The target is a Cupin type-2 domain-containing protein from Corynebacterium.

Target sequence: MSFHDVIAAAPAPVDGDGPAVQRLQTADGVNLIAMRFRAGQSLPDHRAAHPILVQCMEGRVRFSVGDRTETLTPGRVAHLPSMVPHRVDADEDSVFLLSMLT

Starting nanobody, numbered sequentially along the chain: QVQLVESGGGSVQAGGSLRLSCAASGYISSDANMAWFRQAPGKGDERVAVISLSDGSTNYADSVKGRFTISQDNAKNTVYLQMNSLKPEDTALYYCASGGGTGYVWEFENWGQGTQVTVSS

Folding the sequences together gives this model.
């Protein structure tokens, strides 16, 4: 059906507090969103209306839910139910994949 | 199951105008936002304009403020983007989205396939 090289497809980095963001797919029960962070960039607390899977495809990010923080590097996946607030903080230049399960 | 279908894209010379339409099928909550985003080659998604379906309030990217107007027709379940004084920099795939939250791209749940706008100098 569809094939995504997430690291290659992630957009060029941008200046500012947040990452560059690129929607990869919005069909077939999943919205795929790639993000490219410079070290020190973050996504502030936010929530999604659907369950999500999050993965760091390259680099290193801290993923925080309430008072719990997990370091995500390639090979780790986090799952959140809908409406759970979370934030992402990049410790290194990173590529992050958010899969929204619609 | 909301489906969004964009139309109205095309090619125009700089200084020209286009009106994009986004027809929605299915239910959209009255508390939702509708938005237009654009994607130029090699660049990420840029939020162009957002309209709140609950109160009609609007927000625009600085790059388009004063030139673009987002509007809605609730009777037709349709959102429009009027684009005036077009510049080559406005060349992009334009797509509409619906959803809630604070208006960040990842908070929009439903997306159209997009309509191409090309502005030549």
């Amino acid at each position: 059906m569809s094939f995504h090289d997430v690291i290659a497809a992630a957009p060029a980095p941008v200046d500012g507090d947040g990452p560059a963001v690129q929607r990869l797919q919005t069909a077939d029960g999943v919205n795929l969103i790639a993000m490219r962070f410079r070290a020190g960039q973050s996504l502030p607390d936010h929530r999604a209306a659907h369950p999500i899977l999050v993965q760091c495809m390259e680099g290193r990010v801290r993923f925080s839910v309430g008072d719990r923080t997990e370091t995500l590097t390639p090979g780790r996946v986090a799952h959140l139910p809908s409406m759970v607030p979370h934030r992402v903080d990049a410790d290194e230049d990173s590529v992050f994949l958010l899969s929204m399960l619609t | 199951q909301v489906q969004l279908v964009e139309s109205g894209g095309g090619s125009v010379q700089a200084g020209g105008s286009l009106r994009l339409s986004c027809a929605a099928s299915g239910y959209i909550s009255s508390d939702a936002n509708m938005a237009w985003f654009r994607q130029a080659p090699g660049k990420g998604d840029e939020r162009v304009a957002v309209i709140s379906l609950s109160d009609g309030s609007t927000n625009y990217a600085d790059s388009v403020k004063g030139r673009f107007t987002i509007s809605q027709d609730n009777a037709k379940n349709t959102v429009y983007l009027q684009m005036n004084s077009l510049k080559p920099e406005d060349t992009a795939l334009y797509y509409c989205a619906s959803g809630g939250g604070t208006g960040y791209v990842w908070e929009f749940e439903n997306w159209g396939q997009g309509t191409q706008v090309t502005v030549s100098s």

All structures and binding effects here are computed rather than measured, and may be mistaken.

Q: Does E109R, in the CDR3 loop, make this nanobody a better binder?

A: Yes, it is predicted to. The starting design has no reliable pose, whereas Arg109 rests against target Ala49, hydrogen-bonds to that residue's backbone, and uses its own backbone to bond with target His50. The longer reach or the reversed charge may help. This variant becomes the working design.

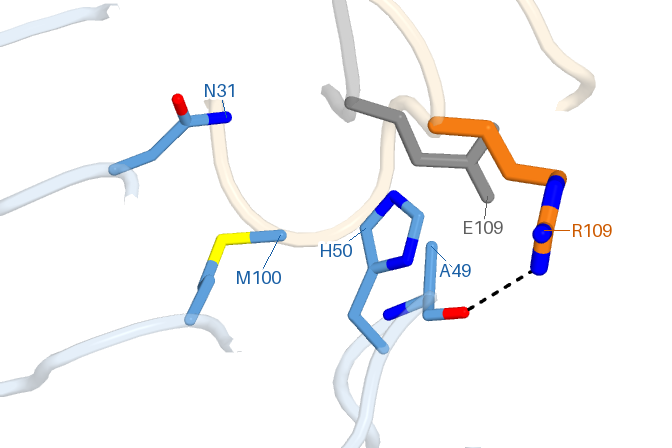
E109R beside target Asn31, Ala49, His50 and Met100, with the old side chain gray, the new one orange and target residues blue. Only one of the repeated predictions is pictured each time, with dashes for its possible hydrogen bonds; the text follows the consensus of the predictions, so the two can differ.

Q: Is R109I likely to harm binding?

A: Yes, severely, by prediction. Arginine's hold on target Ala49 and His50 gives way to a complex that cannot be placed reliably. A branched, uncharged side chain seems ill suited to this loop, so Arg109 stays.

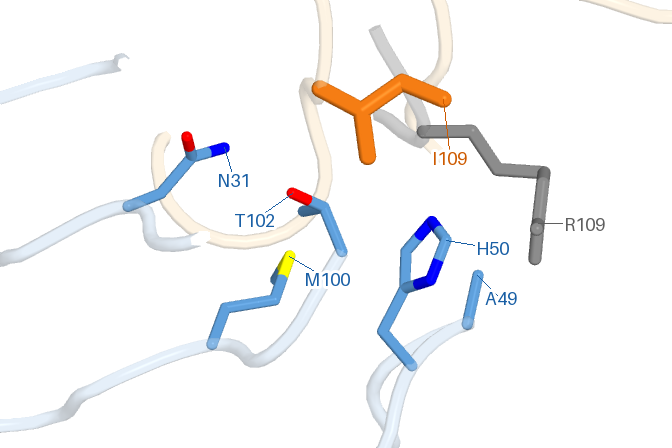
R109I near target Asn31, Ala49, His50, Met100 and Thr102.

Q: Which way, if any, does binding move with the CDR3 swap F108T?

A: Predicted binding falls sharply. Phe108 only grazes target Ala49 and Met100, yet small, polar threonine leaves no dependable pose. Such light contacts do not explain the loss; perhaps the ring supports the shape of CDR3.

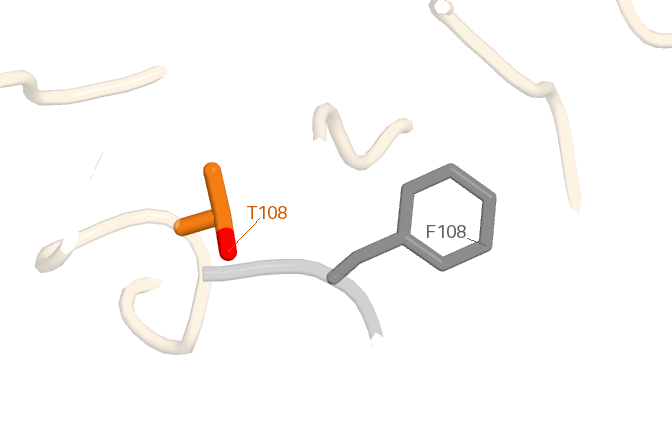
F108T, overlaid on the earlier design's pose.

Q: Following F108Y, how does the binder compare with the working design?

A: It is predicted to bind better. Tyrosine keeps the ring and adds a hydroxyl, but brushes target Ala49 and Met100 just as phenylalanine does, so the contacts leave the gain unexplained. The swap joins E109R in the working design.

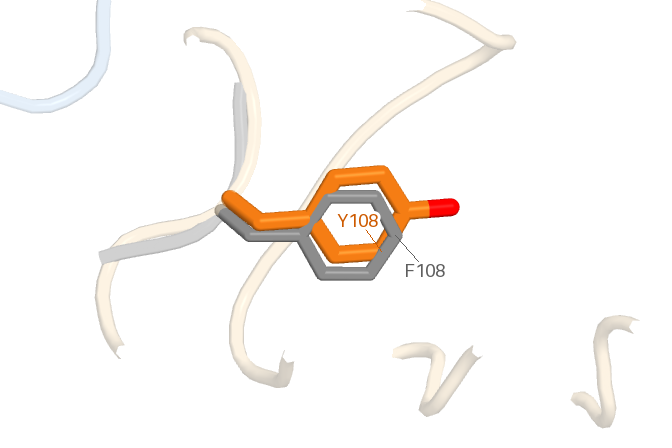
A close-up of F108Y.

Q: Could you help me check whether the R109G version outdoes the working design?

A: It comes out as a poorer binder in the model. Glycine keeps the backbone hydrogen bond to target His50 but loses arginine's packing against Ala49 and His50, suggesting that the side chain itself contributes.

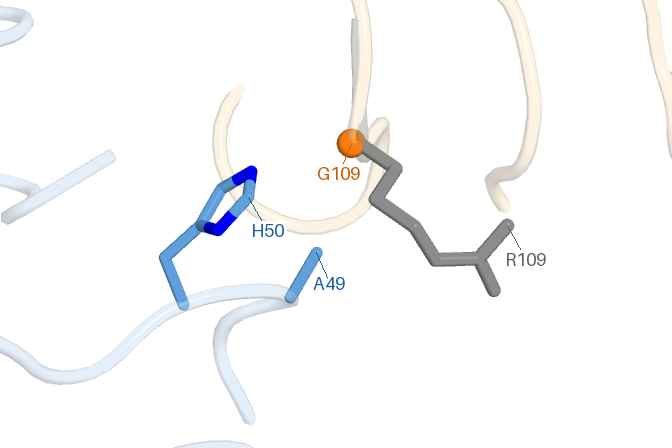
R109G with target Ala49 and His50.

Q: Does Y104L, earlier in CDR3, make a better binder?

A: No, the prediction is a far worse one. Tyr104 lies against target Val21 and Leu43, while leucine makes no lasting contact with the target. Being hydrophobic is apparently not enough here.

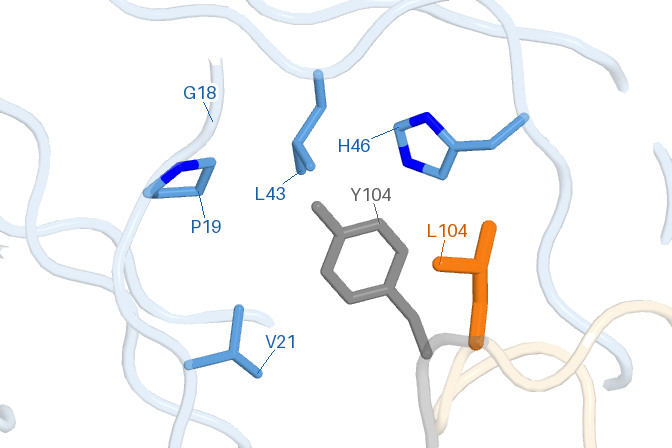
Y104L among target Gly18, Pro19, Val21, Leu43 and His46.

Q: Is the CDR3 swap W106Y likely to be harmful?

A: No, it is predicted to be roughly neutral. Trp106 nestles among target Val21, Ile33, Met35, Leu43, His46, Ala48 and Leu98, with a backbone-to-backbone hydrogen bond to Ala49. Tyrosine keeps all of this except Val21, and binder Val105 gains packing against target Ile33. A smaller aromatic seems adequate for this largely hydrophobic pocket, but with no clear gain, Trp106 stays.

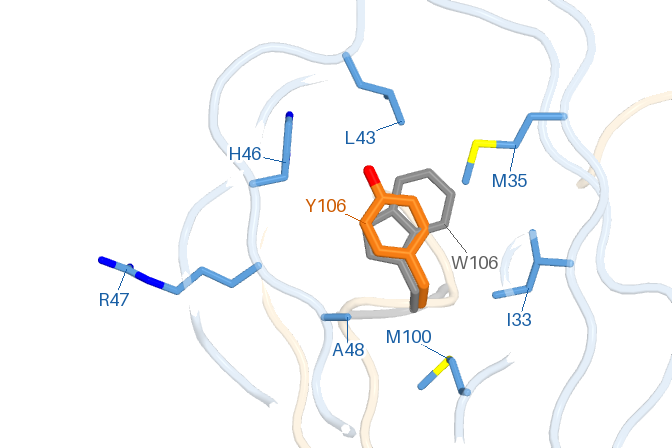
W106Y among target Ile33, Met35, Leu43, His46 and Ala48.

Q: For Y108L, what is the direction of any change in binding?

A: Steeply downward, as computed. Tyr108 touches target Ala49 and Met100 only lightly, yet with leucine the binder has no trustworthy placement. Since threonine fares similarly, the missing ring is a likelier cause than polarity.

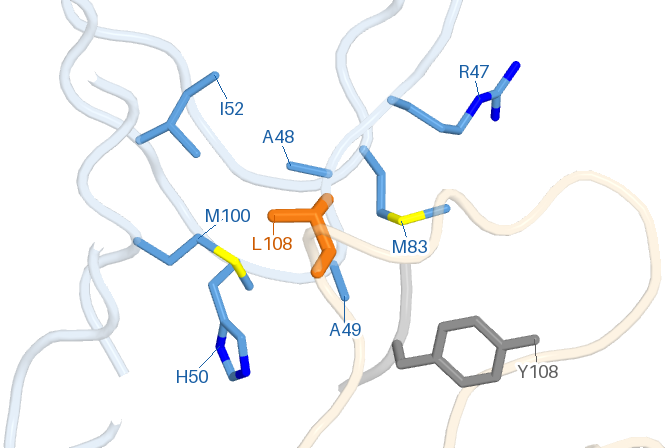
Y108L overlaid on the earlier pose, with target residues including Ala49, His50 and Met100.

Q: After V105T in CDR3, how does binding compare with the working design?

A: It is expected to be weaker. Valine and the similarly shaped threonine both just skim target Ile33, so the contacts show no cause. A hydroxyl may be less welcome than a methyl beside that nonpolar residue.

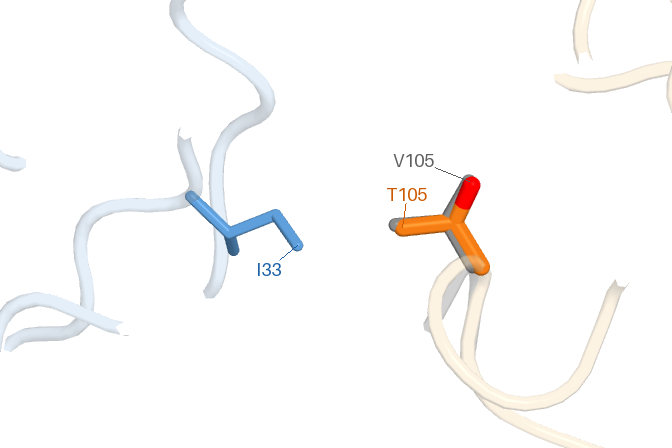
V105T next to target Ile33.

Q: Would you judge the Y104F version a better binder than the working design?

A: No, it is predicted to be much poorer. Without the hydroxyl, the ring keeps target Leu43 but loses Val21, and binder Trp106 loses target Leu98. Taken with the leucine result, this step suggests that tyrosine's ring and hydroxyl together help seat the loop.

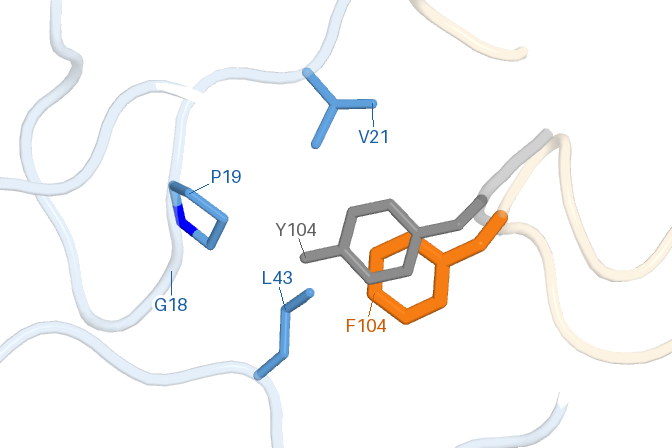
Y104F with target Gly18, Pro19, Val21 and Leu43.

Q: Does Y108K improve the binder?

A: No, modelled binding is far worse. Tyrosine's glancing contact with target Ala49 and Met100 gives way to an uncertain pose. Lysine is long, flexible and charged, and what it shares with threonine and leucine is the lack of a ring, which may be the problem.

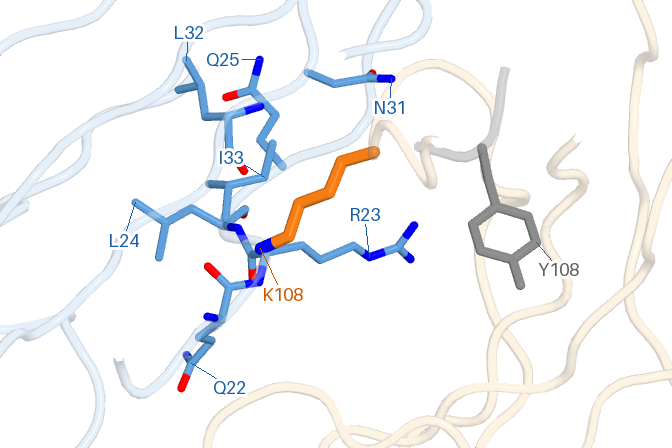
Y108K overlaid on the earlier pose, with target Gln22 to Gln25 and Asn31 to Ile33.

Q: Is W106A likely to hurt binding?

A: Yes, the predicted harm is large. Alanine cannot span the target pocket around Ile33, Met35 and Leu98 as tryptophan does, and no convincing complex emerges. Because tyrosine is tolerated, aromatic bulk appears to be what counts.

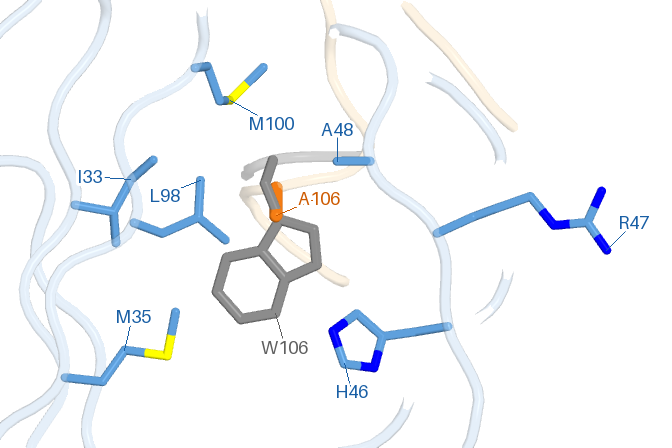
W106A overlaid on the earlier pose, with target Ile33, Met35, His46, Ala48 and Leu98.

Q: In which direction, if either, does R109H move binding?

A: Far downward, in the prediction. Histidine retains packing on target Ala49 and the backbone bond to His50, but loses arginine's packing against His50. That alone cannot explain the size of the drop, since glycine loses more contact and suffers less.

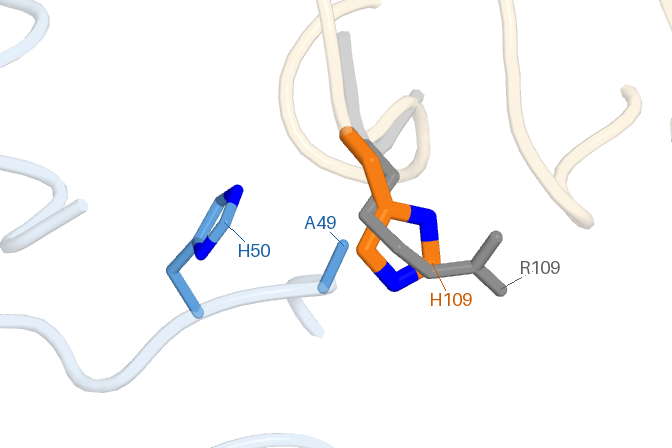
R109H beside target Ala49 and His50.

Q: Following R109L, how does the binder stand against the working design?

A: It is predicted to bind worse. The pose shifts, and leucine meets target Asn31 and Thr102 instead of Ala49 and His50. Binder Gln39 trades its hydrogen bond to the target Arg23 backbone for one to Gln22, and binder Trp106 gains a backbone bond to target Asn31. Binder Tyr95 and Tyr104 lose their packing on target Arg23 and Val21, respectively. The new contacts apparently do not repay the losses.

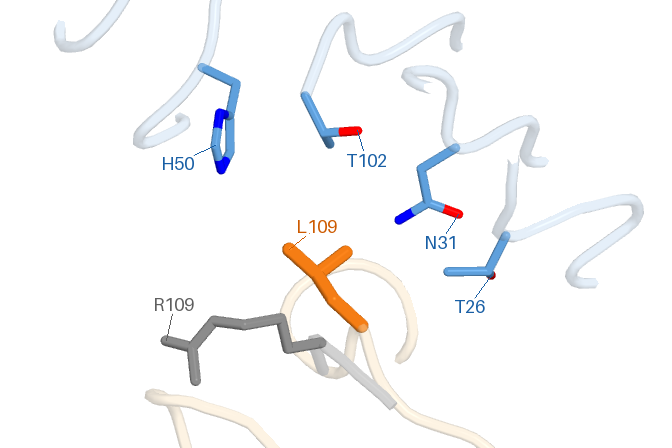
R109L with the old binder laid onto the new pose, near target Thr26, Asn31, His50 and Thr102.

Q: Can you check whether the V105M version beats the working design?

A: It does, according to the prediction. Where valine scarcely reaches target Ile33, methionine settles against both Ile33 and Val21. A longer, flexible, nonpolar side chain plausibly fits these hydrophobic strand residues better than valine or threonine can. The working design now carries V105M, F108Y and E109R.

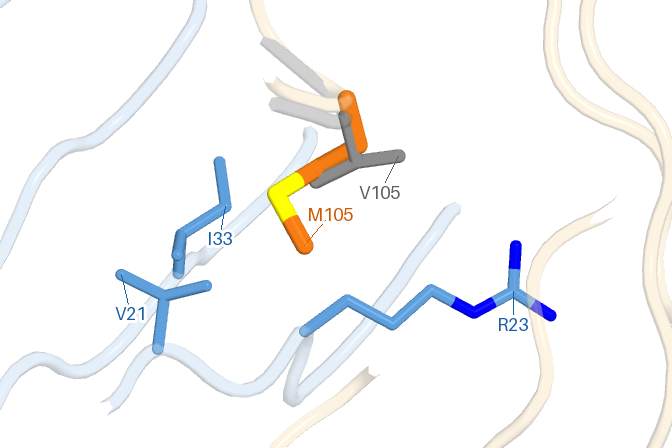
V105M with target Val21, Arg23 and Ile33.

Q: Does R109K make this a better binder?

A: No, predicted binding is about the same. Lysine keeps the packing and backbone bond with target His50, while giving up arginine's packing and hydrogen bond with Ala49. A long, positive side chain may therefore matter more than those Ala49 contacts. Arg109 is retained.

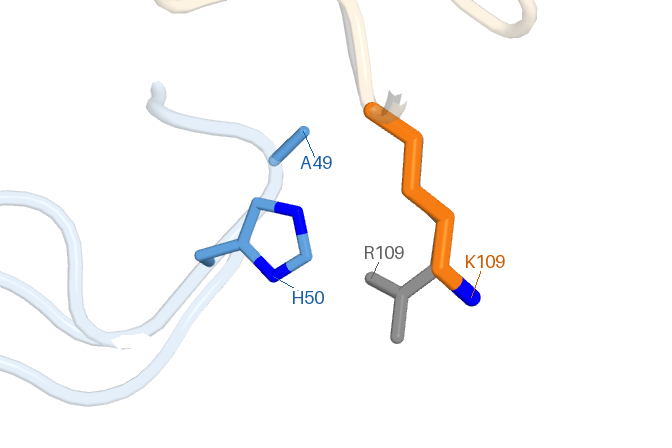
R109K near target Ala49 and His50.

Q: Is E107Y, in CDR3, likely to damage binding?

A: Yes, heavily, as modelled. Glu107 makes only faint contact with target Arg47 and Ala49, yet tyrosine leaves the pose unresolved. Lost attraction to positive Arg47 or added bulk could be responsible, though the contacts do not settle it. Glu107 stays.

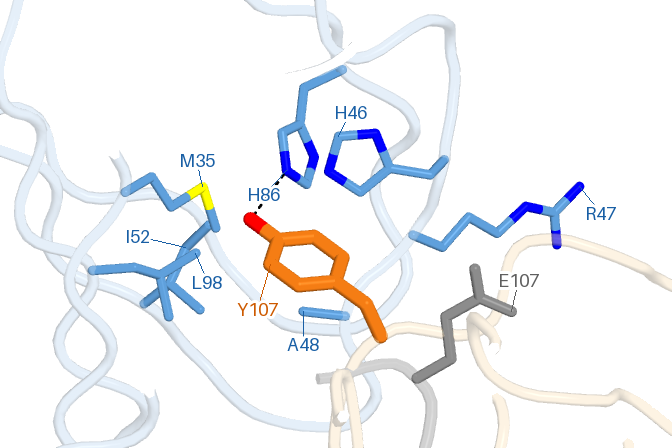
E107Y with target residues including Met35, His46, Arg47 and Ala48.

The best design overall combines V105M, F108Y and E109R. It has a confidently modelled interface and is predicted to bind far better than the start.

Final sequence: QVQLVESGGGSVQAGGSLRLSCAASGYISSDANMAWFRQAPGKGDERVAVISLSDGSTNYADSVKGRFTISQDNAKNTVYLQMNSLKPEDTALYYCASGGGTGYMWEYRNWGQGTQVTVSS

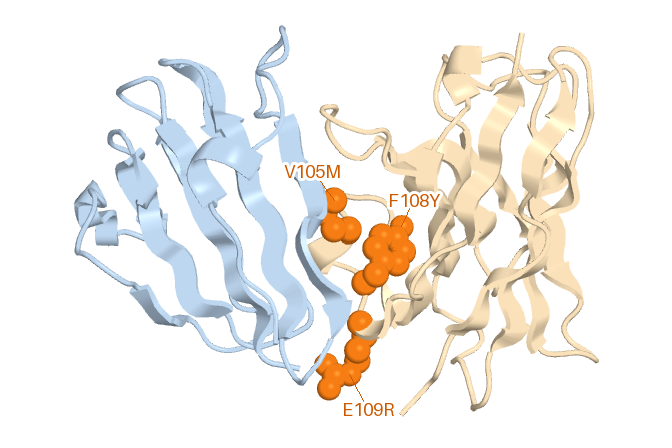
The whole final complex, target pale blue and binder pale orange, with side chains that differ from the start as orange spheres.

The predictions favor a CDR3 that fills the target's hydrophobic pocket. Binder position 106 needs a large aromatic, tryptophan or tyrosine, against target Ile33, Met35, Leu43 and Leu98. Beside it, they favor tyrosine at 104, covering target Val21 and Leu43, and the long, nonpolar methionine at 105, reaching target Val21 and Ile33. At 109, arginine or lysine suits the target loop around His50. An aromatic at 108, preferably tyrosine, and the glutamate at 107 are worth keeping despite their slight contacts.

The binder's framework also takes part, though no step tests it. Its Gln39, Asp45, Tyr95, Gly112 and Gln113 gather around target Arg23, and its Trp111 lies across target Arg23, Thr26, Asn31, Ile33 and Met100.

The predictions argue against leucine or even phenylalanine at binder position 104, threonine at 105, alanine at 106, tyrosine at 107, removing the ring at 108, and acidic or neutral residues at 109. A residue that hardly meets the target is not necessarily free to change.